User: A tyrosine stands out among the smaller strand residues at this site on the target, a DUF4242 domain-containing protein from Alphaproteobacteria.

Target: MAIKNWMAIHTFVSDEARREYCTPPKEVATEKEWAAYGDSLPRAKCRQEWLGTDEFFFCHWQAESEEDIHAELADIGLDKLINTVCYEMHRFTSFYRNSDDKRVYPPLDVDDNAELAERVHQG

Starting minibinder: MSPRAKRVLKTLALMILIFLAKNRDSIKDSEEFEENAEVFFRFLREYAEEYLSSEADVDEVMDEAREVFEEMVAKYRQ

Structure prediction before any mutation:
Amino acid sequence: MAIKNWMAIHTFVSDEARREYCTPPKEVATEKEWAAYGDSLPRAKCRQEWLGTDEFFFCHWQAESEEDIHAELADIGLDKLINTVCYEMHRFTSFYRNSDDKRVYPPLDVDDNAELAERVHQG
Amino acid sequence: MSPRAKRVLKTLALMILIFLAKNRDSIKDSEEFEENAEVFFRFLREYAEEYLSSEADVDEVMDEAREVFEEMVAKYRQ
Repeated sequence: MAIKNWMAIHTFVSDEARREYCTPPKEVATEKEWAAYGDSLPRAKCRQEWLGTDEFFFCHWQAESEEDIHAELADIGLDKLINTVCYEMHRFTSFYRNSDDKRVYPPLDVDDNAELAERVHQG
Repeated sequence: MSPRAKRVLKTLALMILIFLAKNRDSIKDSEEFEENAEVFFRFLREYAEEYLSSEADVDEVMDEAREVFEEMVAKYRQ
């Protein structure tokens, strides 16, 4: 049961939803406070958010499954404001992740190798 | 669902996400939205048929795509 990295694409369901999400609260969290909150979430961890001024934004989640991310969004009430699609990402490289790890090149055909196992479980 | 069919479905899900965001203003009760959605789903089926050799796989992917679409539409309509 490995933790995976996901890029979530979020789109706002209305202009009202966008305004609700983007309006600052009375007390704005620091980046440190936001990071601690994202790490505290029980089903999926939110590690990055990339919010602009458009009708969509991106988040980096860590979770065992996409279903865990959707469940976490529902628990925190964000799922009412957005629609979300998640894509597993295998390479995470950034200026701020200062490690000696080699860059990951995921296998091109790994999904084809899993096809038989999936059919057994779909019964 | 096969891994290949899952990849096709994930592509369709992104197209659905974009279609709904683009058509958000008409979604609640417009005849235009319903007509555009039907044209859109014919396109999605043609796309799936290009990448899947089995009609059963195409049917399964399109059923799942319809479920994704309806779940997202419900959020726009609440």

How do they meet?

Reply: Every structure and outcome here is computed, with binding judged from predicted interfaces rather than measured. On binder helix 1, Lys10 rests against that tyrosine, target Tyr87, and Leu17 covers the neighbouring strand surface. Helix 3 reaches target Val13 and Asn83.

User: What does the first step, Ser2Glu/Lys10Ser/Tyr76Lys, do to the binder?

Reply: Lys10 salt-bridges target Glu66 and hydrogen-bonds to Tyr87 and the Cys86 backbone. Tyr76 touches target Val13, while Ser2 has no steady partner. The predicted effect is negative. No reliable pose emerges, possibly because serine cannot match lysine's reach.

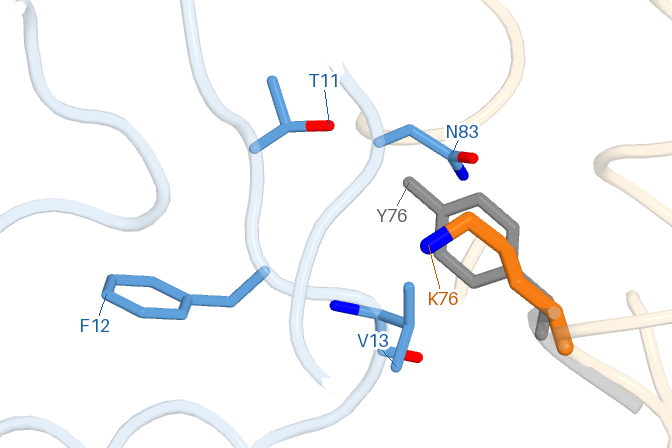
Tyr76Lys is overlaid on the earlier pose, old side chain gray and new orange, with target Val13 and Asn83 in blue. Here and below, any dashes link polar atoms that lie close in one sampled model; the text goes by what most predictions agree on, which may be fewer bonds.

User: What about Asp57Gln/Lys75Leu/Tyr76Leu?

Reply: Besides Tyr76 and the noncontacting Asp57, this replaces Lys75, which hydrogen-bonds to the target backbone at Asp79 and Ile82. It has a negative predicted effect and leaves the placement uncertain. Leucine's side chain cannot donate hydrogen bonds, which may contribute.

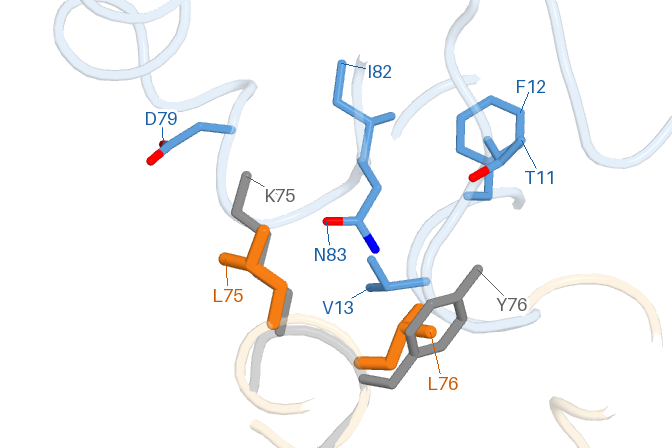
Lys75Leu/Tyr76Leu is overlaid on the earlier pose near target Val13, Asp79 and Ile82.

User: And Ser2Asp/Arg24Ile/Glu60Ala?

Reply: Only Arg24 engages the target, at Glu55, Ser14 and the Phe12 backbone. The effect is predicted to be negative, with no dependable pose. Losing the charge that pairs with Glu55 is a plausible cause.

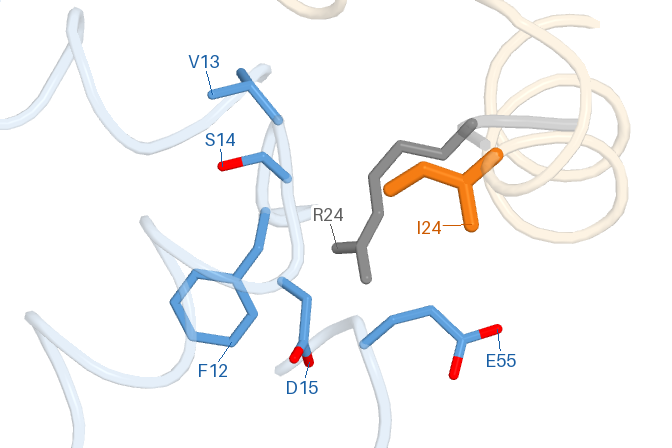
Arg24Ile appears beside target Phe12, Ser14 and Glu55.

User: How does Arg24Gln/Asp57Leu/Met72Ser fare?

Reply: Arg24 and Asp57 change again, along with Met72, which lies against target Asn83 and hydrogen-bonds to it through its backbone. The prediction is negative. Docking is unresolved, perhaps because glutamine lacks charge and serine offers little packing.

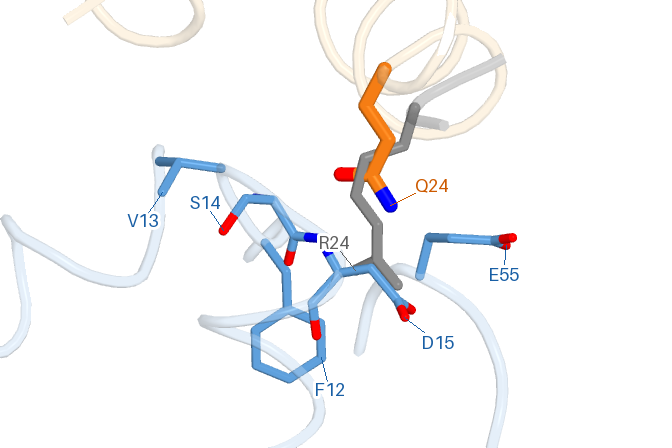
Arg24Gln is shown with target Phe12 and Glu55.

User: What happens with Lys10Arg/Ala13Leu/Glu60Asp?

Reply: Lys10 holds target Glu66 and Tyr87, Ala13 sits on target Val85, and Glu60 has no lasting contact. Here the predicted effect is negative. No clear pose forms although the charges are preserved, so side-chain shape may matter.

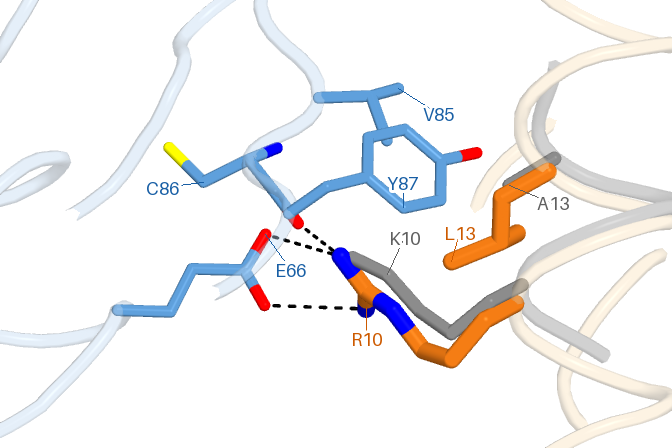
Lys10Arg/Ala13Leu is drawn near target Glu66, Val85 and Tyr87.

User: And Ser2Trp/Lys6Asn/Leu14Met/Met72Tyr?

Reply: Leu14 grazes target Ile9 and Tyr87, Met72 meets target Asn83, and the others lack steady partners. Together the mutations have a negative predicted effect. Without a trustworthy pose, the cause stays open.

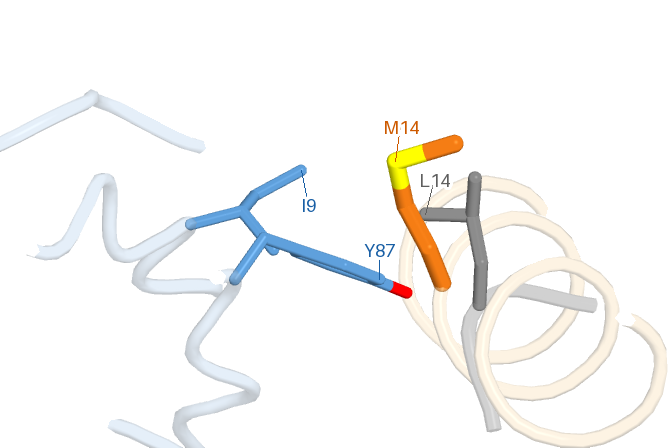
Leu14Met appears with target Ile9 and Tyr87.

User: What of Ser2Asn/Leu14Val/Lys75Arg/Gln78Glu?

Reply: Alongside Ser2 and Leu14, this changes residues bonded to the target backbone: Lys75 at Asp79 and Ile82, and Gln78 at Lys80. The step comes out negative in the prediction. Its pose is uncertain, and disturbing those bonds could be why.

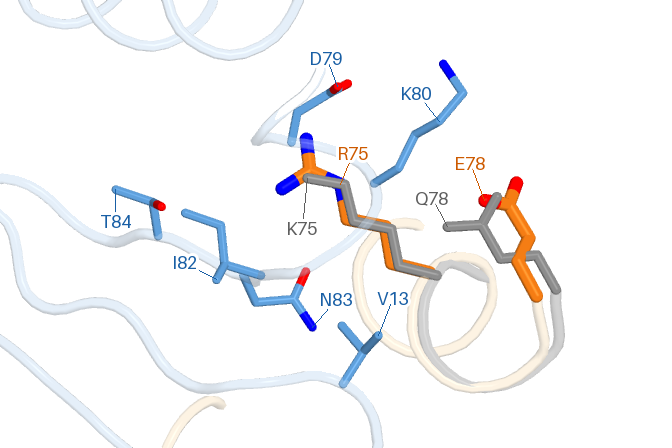
Lys75Arg/Gln78Glu is overlaid on the earlier pose near target Asp79, Lys80 and Ile82.

User: How about Pro3Thr/Lys6Gly/Ala13Leu/Leu17Phe?

Reply: Leu17 nestles among target Ile9, Thr11, Asn83 and Val85, sharing Val85 with binder Ala13. Pro3 brushes target Asp111, and Lys6 has no steady contact. The predicted effect is negative, with no settled pose. Larger side chains may crowd the strands, or glycine may loosen the helix.

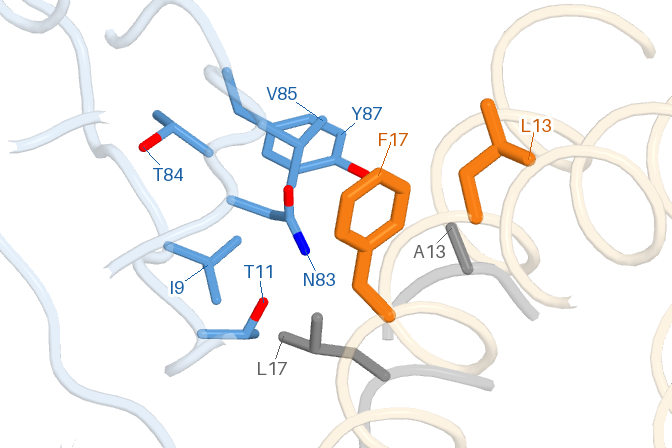
Ala13Leu/Leu17Phe is shown by target Ile9, Thr11 and Val85.

User: What does Arg24Lys/Asp57Ser/Gln78Glu do?

Reply: Arg24 pairs with target Glu55 and Gln78 bonds to target Lys80, while Asp57 stays clear. Their replacement has a negative predicted effect. No reliable pose explains it, and since lysine keeps the charge, the other mutations may be responsible.

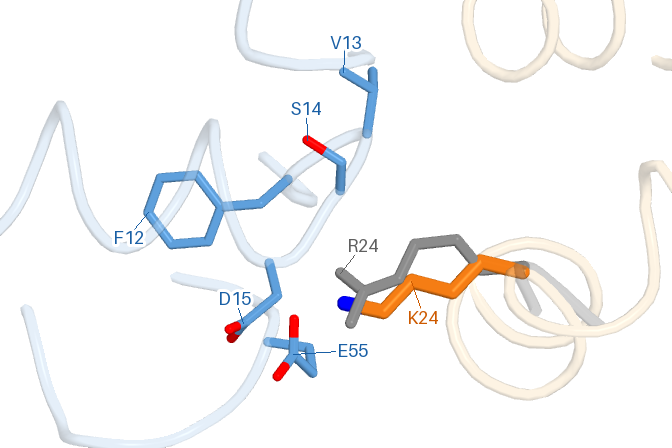
Arg24Lys is drawn with target Asp15 and Glu55.

User: And Arg24Ser/Asp57Asn?

Reply: Of these, only Arg24 reaches the target, around Phe12 and Glu55. Again the prediction is negative, so the starting design remains the current lead. The pose is unresolved, and a short, neutral serine probably suits this acidic patch poorly.

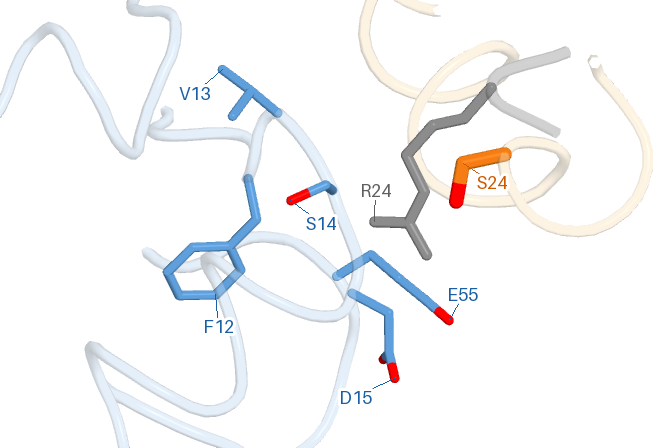
Arg24Ser appears near target Phe12, Asp15 and Glu55.

User: What about Pro3Arg/Ala13Glu/Met62Leu?

Reply: Pro3 skims target Asp111, Ala13 rests on target Val85, and Met62 has no steady partner. The predicted effect is strongly positive, making this the current lead. The contacts do not explain it: Arg3 and Leu62 hold nothing steadily, Glu13 sits near the like-charged target Glu66, and Arg24 loses its bond to target Phe12. Arg3 might feel a loose attraction to the target's acidic tail, but no mutation is isolated.

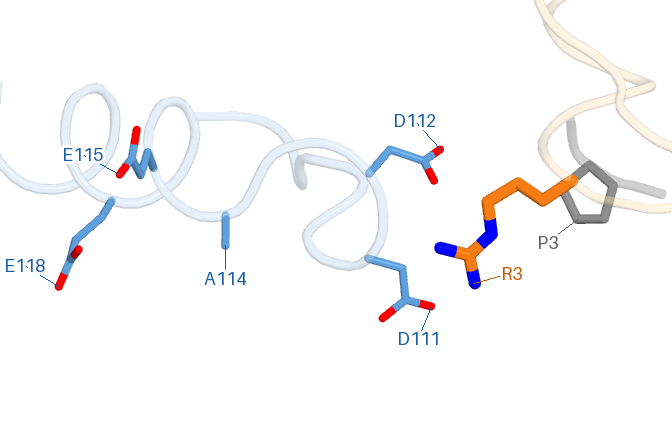
Pro3Arg is shown with target Asp111, Asp112 and Glu115.

User: How does Ser53Pro/Tyr76Met compare with that?

Reply: Ser53 lies in a loop off the interface, and Tyr76 leans on target Val13. With a positive predicted effect, this becomes the current lead. Met76 keeps the Val13 contact, joined by binder Arg24 and Lys75. Arg24 regains target Phe12 but loses a salt bridge to Asp15, and Met72 loses its hydrogen bond to target Asn83. Flexible methionine may let its neighbours settle closer, or proline may steady the loop.

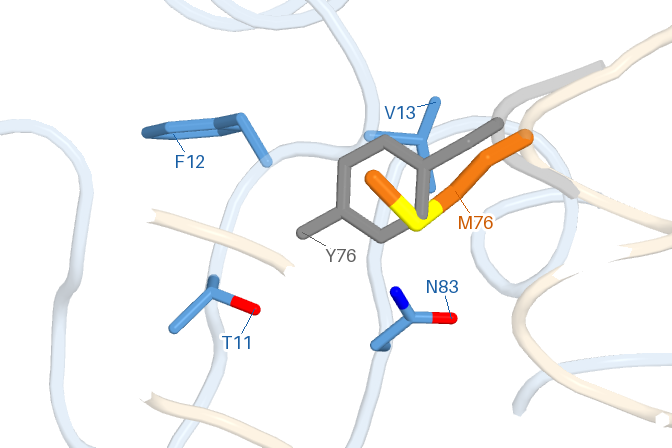
Tyr76Met appears beside target Val13 and Asn83.

User: And Lys10Ile/Glu13Val/Lys75Tyr?

Reply: Lys10 and Glu13 both lie by target Glu66, while Lys75 bonds to target Asp79 and Ile82. This time the predicted effect is strongly negative. No convincing pose remains, suggesting that losing the lysines outweighs any relief of repulsion.

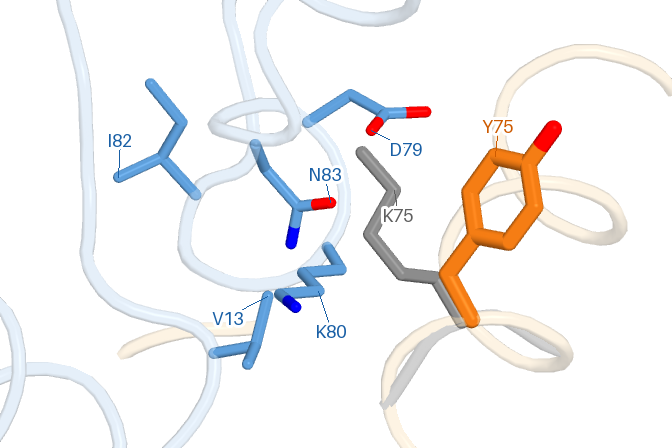
Lys75Tyr is overlaid on the earlier pose near target Asp79, Lys80 and Ile82.

User: What comes of Lys10Glu/Met72His/Lys75Leu/Met76Leu?

Reply: The same lysines change, plus the methionines touching target Asn83 and Val13. A large negative effect is predicted, and the placement is uncertain. Glu10 would probably repel target Glu66, and Leu75 lacks lysine's hydrogen-bonding tip.

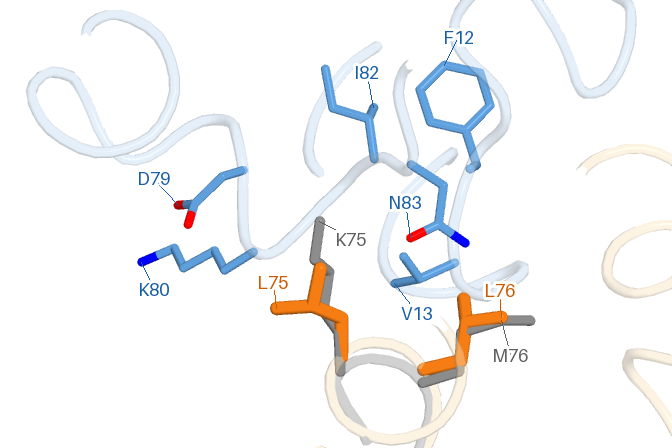
Lys75Leu/Met76Leu is overlaid on the earlier pose near target Val13, Asp79 and Ile82.

User: How about Arg3Ile/Met76Glu?

Reply: In the current lead, Arg3 just brushes target Asp109 and Asp111, and Met76 covers target Val13. The prediction is sharply negative. The Ile3 backbone bonds to target Asp112 and Glu76 still meets Val13, but Leu17 loses target Asn83, and Arg24 loses target Phe12 and Val13. Placing a charge against valine may be costly, as may removing arginine near the acidic tail.

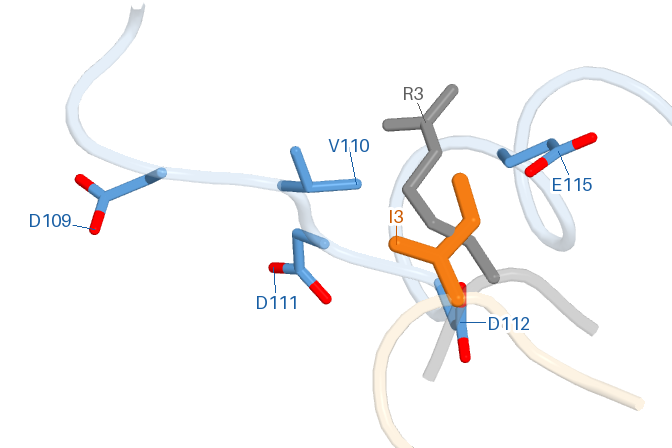
Arg3Ile is drawn with target Asp109, Asp111 and Asp112.

User: What does Ala21Asn/Arg24Lys change?

Reply: Ala21 has no steady contact here, while Arg24 touches target Phe12, Val13, Ser14 and Glu55. The predicted effect is about neutral, so the current lead stays. Asn21 hydrogen-bonds to target Glu55, and Lys24 salt-bridges target Asp15 and Glu55, perhaps just offsetting arginine's lost contacts.

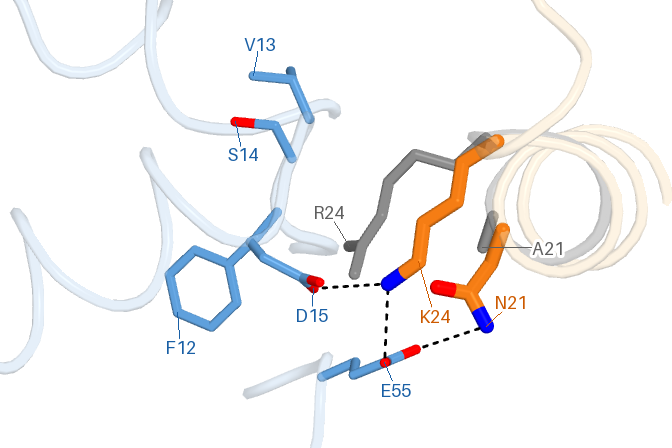
Ala21Asn/Arg24Lys is shown by target Asp15 and Glu55.

User: And Met15Tyr/Arg24Lys/Ile27Val/Glu64Ala?

Reply: Only Arg24 steadily touches the target, through those same contacts. The predicted effect is positive, and these mutations are kept. Lys24 bridges target Asp15 and Glu55 and also presses against the latter, though binder Asp25 now nears the like-charged Asp15. Since Arg24Lys also appears in negative and neutral steps, the other mutations may help indirectly through the binder's fold.

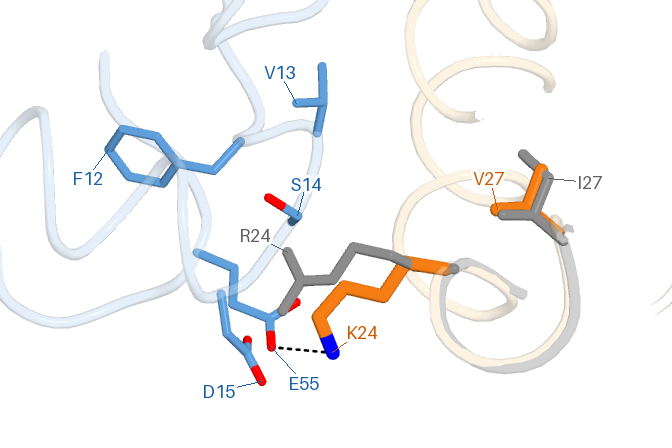
Arg24Lys/Ile27Val appears with target Asp15 and Glu55.

User: Which design is best overall?

Reply: That one, with predicted binding far better than the start's. It combines Pro3Arg/Ala13Glu/Met62Leu, Ser53Pro/Tyr76Met and Met15Tyr/Arg24Lys/Ile27Val/Glu64Ala.

Final design: MSRRAKRVLKTLELYILIFLAKNKDSVKDSEEFEENAEVFFRFLREYAEEYLPSEADVDEVLDAAREVFEEMVAKMRQ

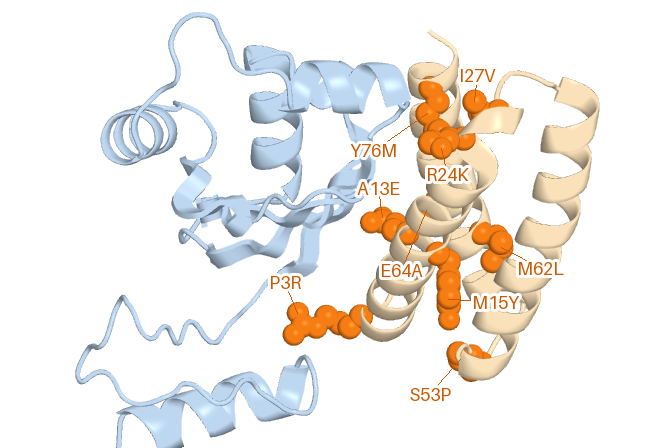
The whole final complex shows the target in pale blue and the binder in pale orange, with side chains changed from the start as orange spheres.

User: What does this target want from a binder?

Reply: The predictions favor a hydrophobic centre bordered by positive charges. Binder Leu17 covers the target strands, Ala21 meets target Thr11, and Met72 and Met76 lie against target Asn83 and Val13, respectively. Around them, the favored residues are Lys10 for target Glu66 and Tyr87, Lys75 for the target backbone at Asp79 and Ile82, and lysine or arginine at binder position 24 for target Glu55.

They disfavor replacing Lys10 or Lys75, removing the charge at 24, putting a charge at 76, or adding hydrophobic bulk at 13 and 17. Every step combines mutations, so each of these preferences remains an inference.